# Side-chain changes in a nanobody directed at a DAGKc domain-containing protein

A leucine on a β-strand, next to the hydrophobic face of a helix, lay at the centre of the binding site on the target, a DAGKc domain-containing protein from a Bacteroidales bacterium. The binder was a 124-residue nanobody. All structures and binding outcomes described here were computed, not measured.

Target sequence: MEKPGTFPEWCAIFNPNAGNCKGSKDRDRISDVLGRNGIRFTSLTTTGRGQAKEFTREILAKGYRKIISIGGDGTLHEIINGVFTQDHCLPKEVTIGLVPVGTGNDWGRMFGIPLVYEGAAGVIREGKKLIQ

Starting nanobody: QVQLQESGGGLVQAGGSLRLSCAASGRTFSLATMGWFRQAPGKEREFVAAVEWSDGSTYYADSVKGRFTISRDNAKNTVFLQMNSLKPEDTAVYYCAGVSAWLTDFIADFFFYWGKGTQVTVSS

Computed backbone of the complex, before any changes:
């Protein structure tokens, strides 16, 4: 069953420790950029490894199908594992938006952090699937 | 996993007070948010109050702000809801809830651990 339109459209799974805690430092900036792009979301912030997988499985069981990964490759990997280890929906029914945060991402240096987040927000707003 | 057990419900006259307790047991070290929801007959379960475990920040539904206070005792893994100036509209089953995440919104779907509930009845 699809969630009503009054609930948040996206569930963000946020790792505040990504990029040597850069994610937690940029939390308000990320939230502001997503909000300015009309992306209605709520966040579940991880407190330990493996939780993004658990959160993904739980929210899919509740009928959510749109997930934002806010963090690095490890966070995204856990979310993808959550999608593929549950049976409430087919993986192709899940949309994952990505807001990358991490020291291995040189795009922040080239475009500045707000420009990187604006680009990610634009991709999410257009509804592009990031899972192949 | 985590088990949650409420206590302290009962019958009280309007204007009175009750204090609810919720004891957490099991793998409680991972809890990040605990809170209270309530459900009146024929209505959807609604948010009442929450506390974030690490920094102690508290949050309240508008309908209870100023009258209810959520608090915790980290040493005993227990959360309390002090309910003052009770009204007949506060009559409901009160549920303790928890999750291993910090949340931006206190939506029931995002709490993964639930108690069985305790009845609070406020007579006029």
């Amino acid at each position: 069953m699809e969630k009503p339109g009054t609930f948040p459209e996206w569930c963000a799974i946020f790792n505040p420790n990504a990029g040597n805690c850069k994610g937690s430092k940029d939390r308000d900036r990320i939230s502001d950029v997503l909000g300015r792009n009309g992306i209605r979301f709520t966040s579940l912030t991880t407190t330990g490894r493996g939780q993004a997988k658990e959160f993904t499985r739980e929210i899919l069981a509740k009928g959510y199908r749109k997930i934002i990964s806010i963090g690095g490759d490890g966070t995204l990997h856990e979310i993808i594992n959550g999608v593929f280890t549950q049976d409430h929906c087919l993986p192709k029914e899940v949309t994952i938006g990505l807001v990358p945060v991490g020291t291995g991402n040189d795009w922040g240096r080239m475009f500045g952090i707000p420009l990187v987040y604006e680009g990610a927000a634009g991709v999410i707003r257009e509804g592009k699937k990031l899972i192949q | 996993q985590v088990q949650l057990q409420e206590s302290g419900g009962g019958l009280v006259q309007a204007g009175g007070s009750l204090r609810l307790s919720c004891a957490a047991s099991g793998r409680t070290f991972s809890l990040a948010t605990m809170g209270w929801f309530r459900q009146a007959p024929g209505k959807e379960r609604e948010f009442v109050a929450a506390v974030e475990w690490s920094d102690g920040s508290t949050y309240y539904a508008d309908s209870v702000k100023g009258r209810f206070t959520i608090s915790r005792d980290n040493a005993k893994n227990t959360v309390f809801l002090q309910m003052n100036s009770l009204k007949p509209e506060d009559t409901a089953v009160y549920y303790c809830a928890g999750v291993s995440a910090w949340l931006t919104d206190f939506i029931a779907d995002f709490f993964f651990y639930w108690g069985k509930g305790t009845q609070v009845t406020v007579s006029s």

Residues are numbered sequentially along each chain, not by an antibody scheme. The starting nanobody engaged the site through its CDR3 loop. Binder A101, L103, F110 and F112 surrounded the target's central leucine, L44, while the backbones of binder W102 and T104 paired with target T45 and S43. Each mutant was compared with the parent sequence, meaning the best design up to that point, and every change was in the binder.

## 1. D105T + F112K

With D105T + F112K in place, predicted binding was far worse. Binder D105 had hydrogen-bonded to target T42, and F112 had rested against target L44, F55 and E58. The mutant could not be placed reliably on the target, and the two effects could not be separated.

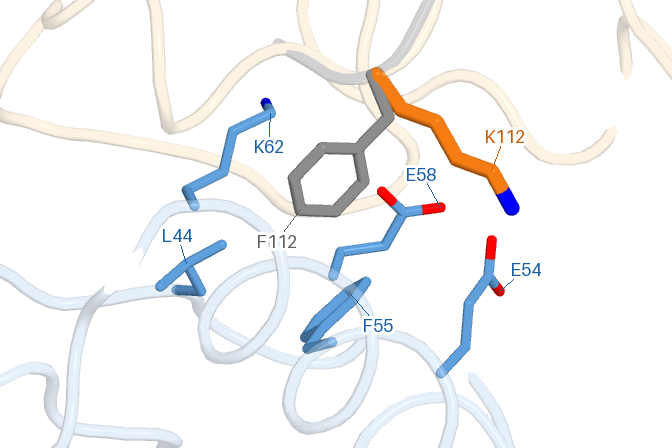
F112K overlaid on the parent's pose near target L44, F55 and E58, with the old side chain gray, the new one orange and target residues blue. The close-ups each come from a single predicted structure, whose polar contacts are dashed; a bond that most other predictions lack is treated as absent in the text.

## 2. S30V

S30V yielded a binder expected to grip the target less firmly. Serine and valine at this CDR1 position both only grazed target T47. Elsewhere, binder F112 lost contact with target L44, so the cost may have been indirect.

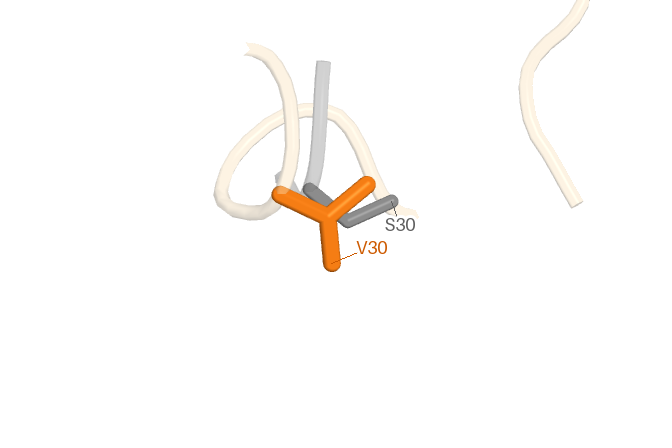
S30V, with no target residue near enough to be drawn.

## 3. A101H + D105S

The A101H + D105S mutant was predicted to engage the target far less strongly, and its position was uncertain. Histidine may have been too bulky for the spot that alanine filled against target L44 and F55. Alternatively, serine may have failed to replace the aspartate's hydrogen bonding to target T42.

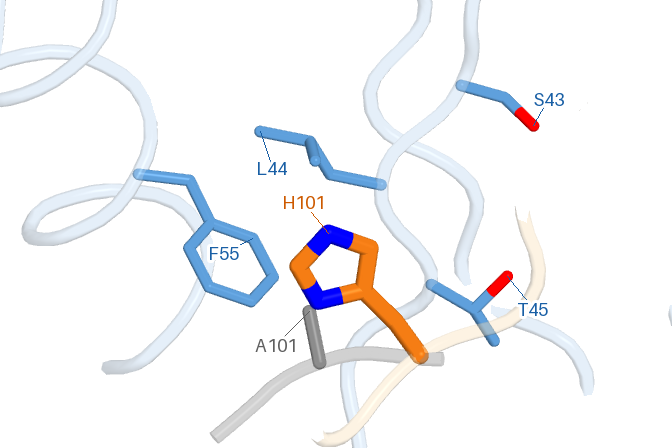
A101H beside target S43, L44, T45 and F55.

## 4. W102L

W102L enhanced predicted binding and was carried into the parent sequence. Leucine kept the backbone hydrogen bond to target T45, although the tryptophan's packing against that residue was lost. A smaller side chain may have sat more easily along the strand, but no new contact explained the gain.

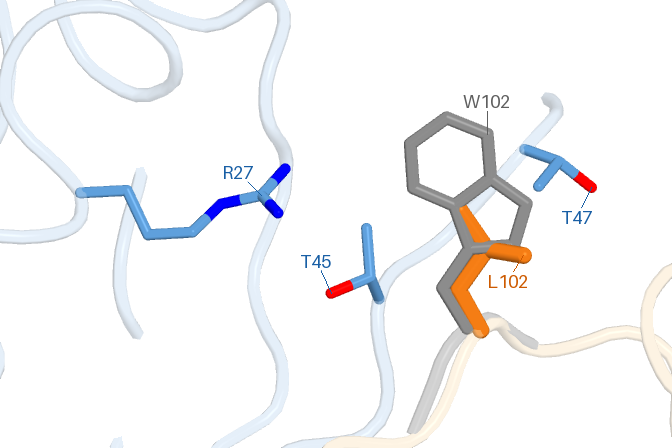
W102L beside target R27, T45 and T47.

## 5. D105Y + F112W

The binder carrying D105Y + F112W fell far short of the parent sequence in modelled binding, with no dependable placement. Both changes added aromatic bulk, at 105 beside target T42 and at 112 against target L44, F55 and E58. Crowding at either site was plausible.

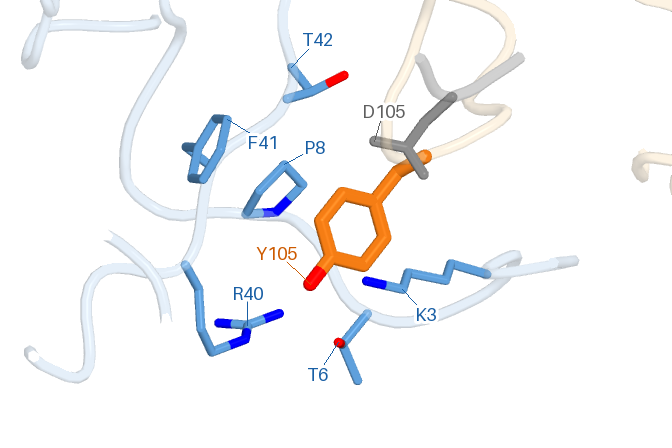
D105Y beside target P8, R40, F41 and T42.

## 6. L102N + I107P

Introducing L102N + I107P sharply lowered predicted binding and left the complex poorly defined. Binder L102 had paired with the backbone of target T45, and I107 had leaned on target P8. Asparagine generally suits strands less well than leucine, and proline restricts the backbone, so either could have distorted CDR3.

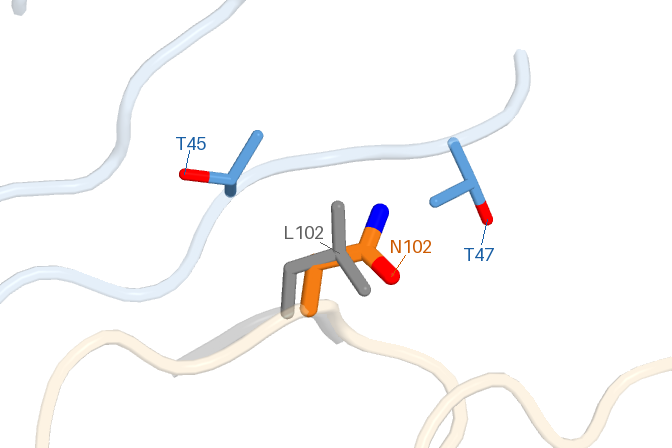
L102N overlaid on the parent's pose near target T45 and T47.

## 7. D105E

With D105E in place, the nanobody was predicted to bind worse. Glutamate still touched target T42 but no longer hydrogen-bonded to it. Because the charge was unchanged, the result suggested that side-chain length mattered, with the shorter aspartate better placed to meet the threonine.

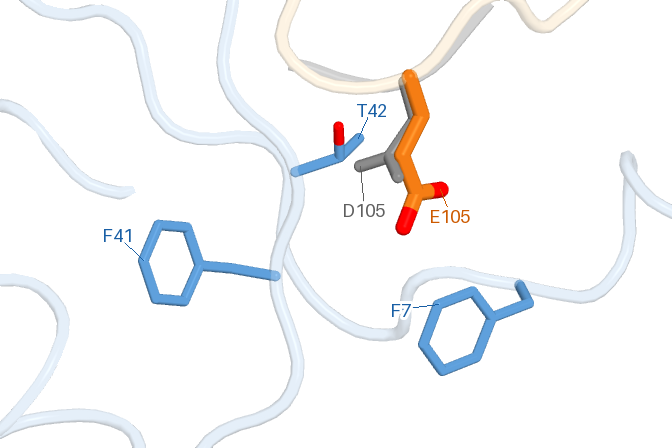
D105E beside target F7, F41 and T42.

## 8. V99T + T104D

V99T + T104D gave a firmer predicted grip, and both changes joined the parent sequence. Neither residue at 99 made a lasting target contact. At 104, aspartate kept the bonds to the backbone of target S43 and gave up a hydrogen bond to target T42. It gained a further hydrogen bond to S43 and a salt bridge with the positively charged target R27.

Elsewhere, binder S100 gained a hydrogen bond to target E54 and L102 settled against target T47, while backbone hydrogen bonds from S100 to target T47 and from D109 to target K62 disappeared. The contacts pointed toward T104D, but neither change was tested alone.

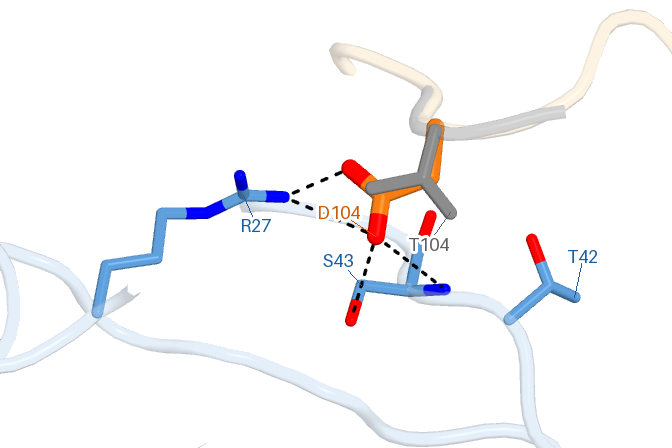
T104D beside target R27, T42 and S43.

## 9. L103F + F112N

The L103F + F112N mutant had far weaker computed binding and no trustworthy bound arrangement. Phenylalanine at 103 may have crowded target L44, where leucine had fitted. The small, polar asparagine at 112 may also have left target F55 and E58 uncovered.

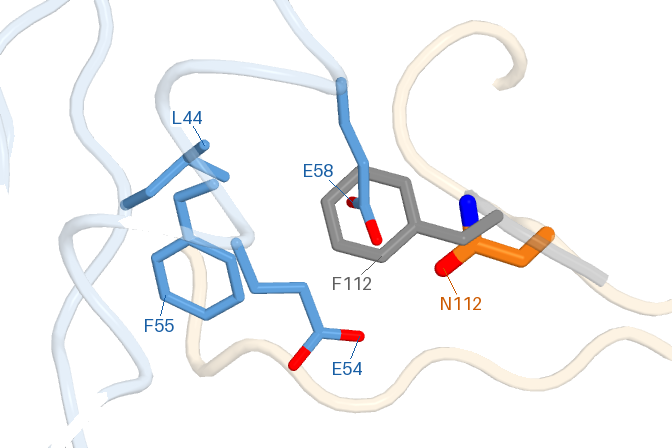
F112N beside target L44, E54, F55 and E58.

## 10. D104E

D104E had essentially no net effect on predicted binding and was not retained. Glutamate preserved the backbone pairing and packing with target S43, but lost the other hydrogen bonds to it and the salt bridge to target R27. Those polar contacts therefore appeared dispensable, at least with an acidic residue still in place.

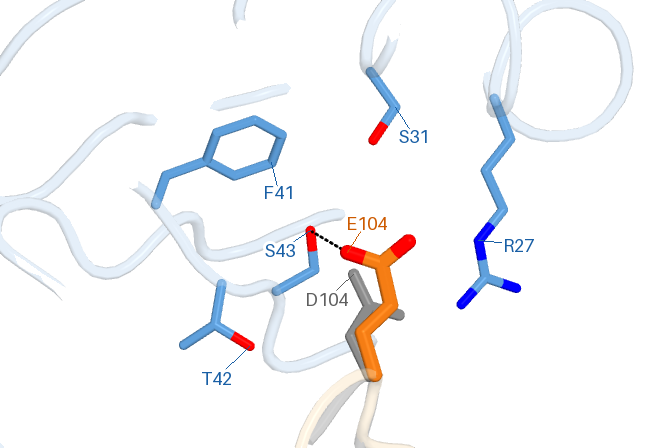
D104E beside target R27, T42 and S43.

## 11. S100E

The binder carrying S100E roughly matched the parent sequence in modelled binding, so serine stayed. The hydrogen bond to target E54 gave way to contact between the longer side chain and target F55, apparently an even trade.

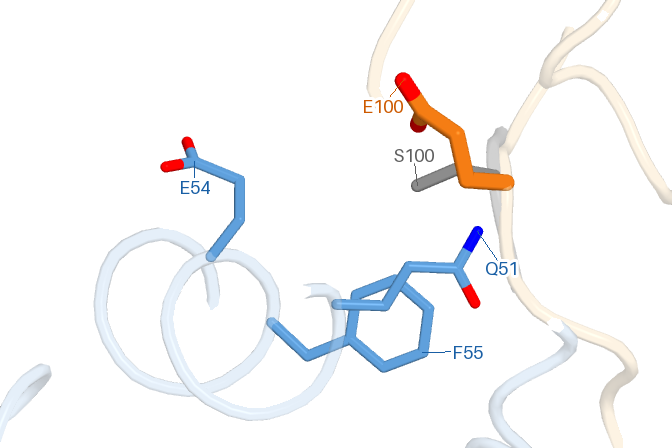
S100E beside target Q51, E54 and F55.

## 12. S30A + L102I

Introducing S30A + L102I left predicted binding about the same, and neither change was kept. Alanine at 30, like serine, only brushed target Q51. Isoleucine reproduced leucine's backbone bond to target T45 and its packing against target T45 and T47, suggesting that either aliphatic residue suited this spot.

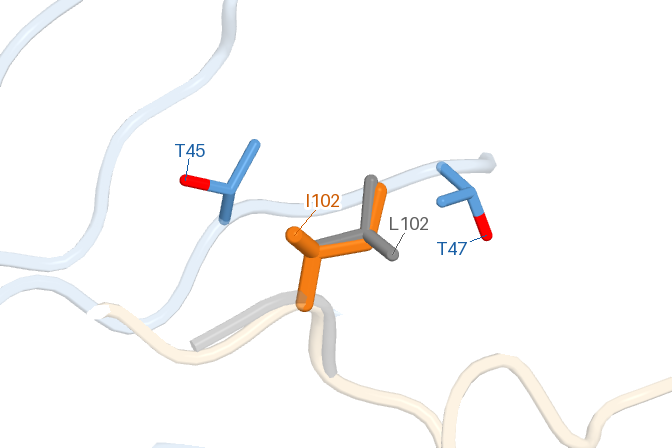
L102I beside target T45 and T47.

## 13. L102W + D104T

With L102W + D104T, which restored the starting residues at both positions, predicted binding was worse. Tryptophan lost the contact with target T47. Threonine regained a hydrogen bond to target T42 but lost one to target S43, along with the salt bridge to target R27. The remaining V99T thus seemed insufficient to sustain the earlier gains.

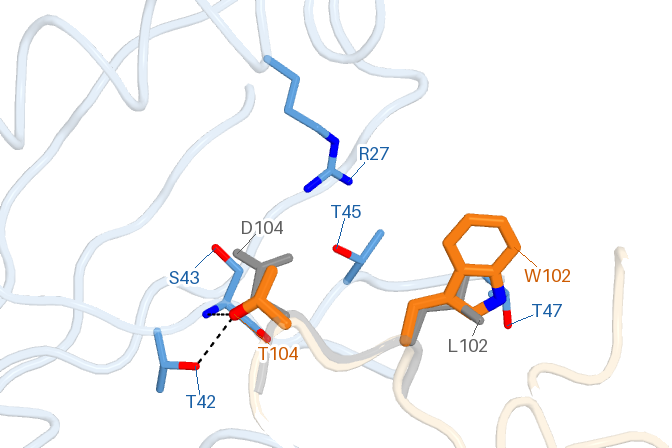
D104T and L102W beside target R27, T42, S43, T45 and T47.

## 14. F112K

F112K yielded a binder expected to hold about as firmly as the parent sequence, which stayed unchanged. Lysine replaced packing against target F55 and E58 with salt bridges to target E54 and E58, while binder S100 lost its hydrogen bond to E54. This helix seemed to accept either an aromatic or a cationic partner. The result also cast suspicion on D105T in mutant 1, although the parent sequence had since changed.

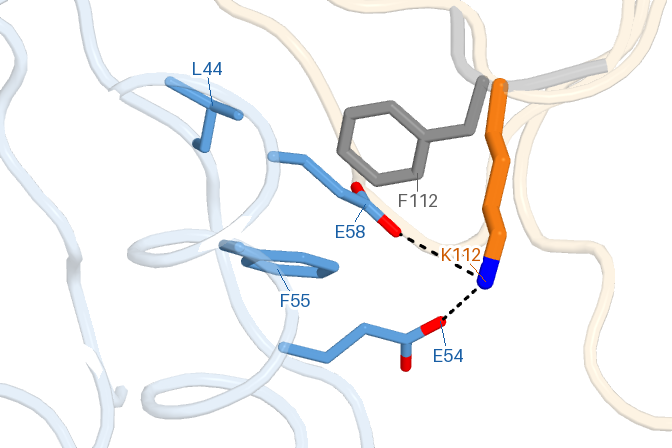
F112K beside target L44, E54, F55 and E58.

## 15. S100Y + L103H

The S100Y + L103H mutant was computed to engage the target far less strongly, without a well-defined orientation. Tyrosine replaced the small serine that had bonded to target E54, and histidine put a polar ring where leucine had met target L44. The earlier tolerance of glutamate at 100 hinted that L103H was costly, but did not clear the bulkier tyrosine.

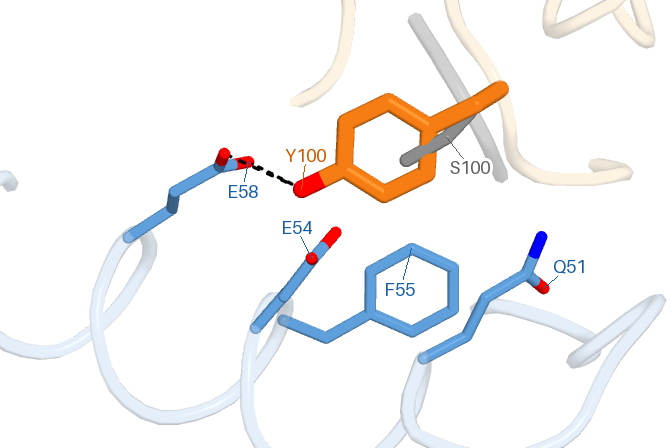
S100Y beside target Q51, E54, F55 and E58.

## 16. D109L

D109L severely impaired predicted binding, and no reliable complex emerged. Aspartate had lain against target K62 and Y64 and hydrogen-bonded to the tyrosine. Leucine is similar in size but offers neither a hydrogen-bonding side chain nor a negative charge near the lysine, which probably accounted for the loss.

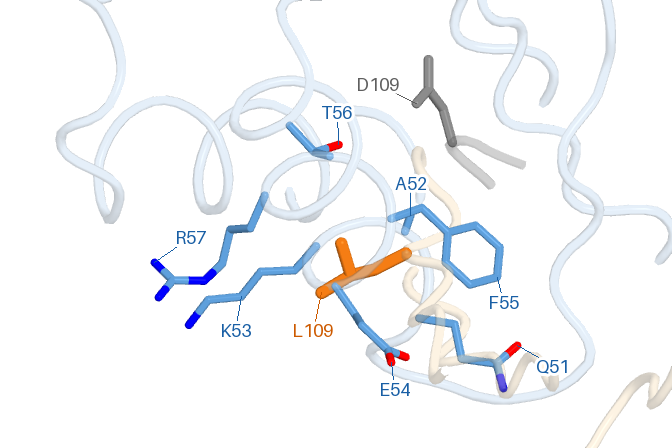
D109L overlaid on the parent's pose, with target residues Q51 through R57.

## 17. D104E + D109E

The binder carrying D104E + D109E greatly underperformed the parent sequence in modelled binding. Binder E109 touched target F7 instead of K62 and Y64, and E104 made no persistent contact. Binder L103, D105 and I107 also lost their packing against target L44, T42 and P8, respectively, with I107 shifting to F7. Since D104E alone had been tolerated, the longer side chain at 109, or the combination, probably displaced the loop.

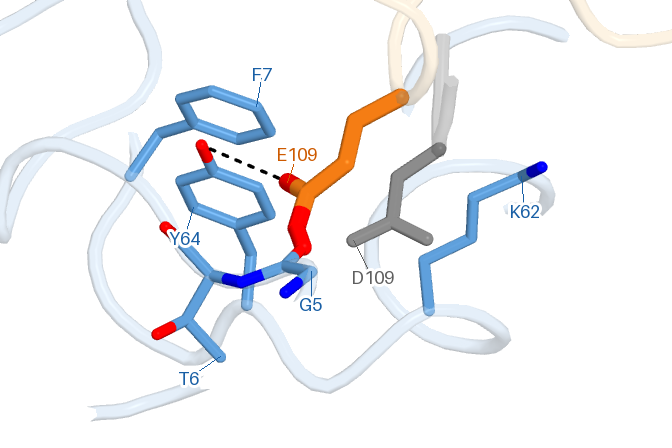
D109E beside target F7, K62 and Y64.

## The final design and what the target favors

The best design was mutant 8, carrying V99T + W102L + T104D relative to the start. Its predicted binding was far better than the starting nanobody's, and its interface was modelled with confidence.

Final nanobody: QVQLQESGGGLVQAGGSLRLSCAASGRTFSLATMGWFRQAPGKEREFVAAVEWSDGSTYYADSVKGRFTISRDNAKNTVFLQMNSLKPEDTAVYYCAGTSALLDDFIADFFFYWGKGTQVTVSS

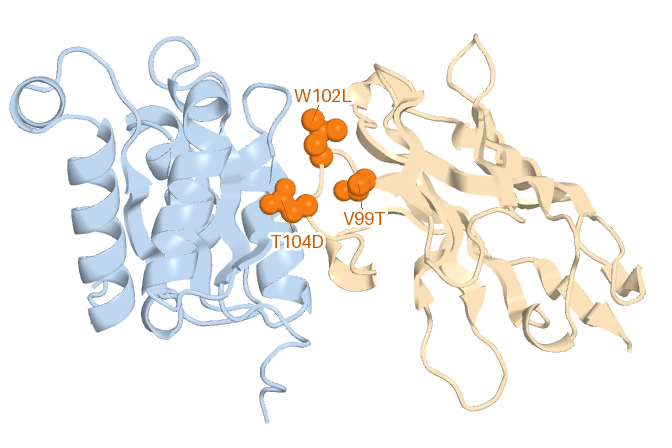
The final complex, with the target pale blue, the binder pale orange and the side chains changed by V99T + W102L + T104D as orange spheres.

The predictions favored a CDR3 that paired its backbone with target S43 and T45 and covered the neighboring hydrophobic surface. Binder A101, L103 and F110 enclosed target L44, with F110, which was never varied, also reaching target C11, T42, I59 and Y64. Along the strand, the best designs had leucine or isoleucine at binder position 102 and an acidic residue at 104. Aspartate was preferred at 105, facing target T42, and especially at 109, facing target K62 and Y64. Positions facing target E54 and F55 were more permissive, accepting serine or glutamate at 100 and phenylalanine or lysine at 112.

The predictions argued against lengthening or neutralizing binder D105 or D109, and against tryptophan at 102 or valine at 30. Larger ring-bearing residues at 100, 101, 103 or 112, asparagine at 102 or 112, and proline at 107 also warranted caution, although each was seen only alongside another change.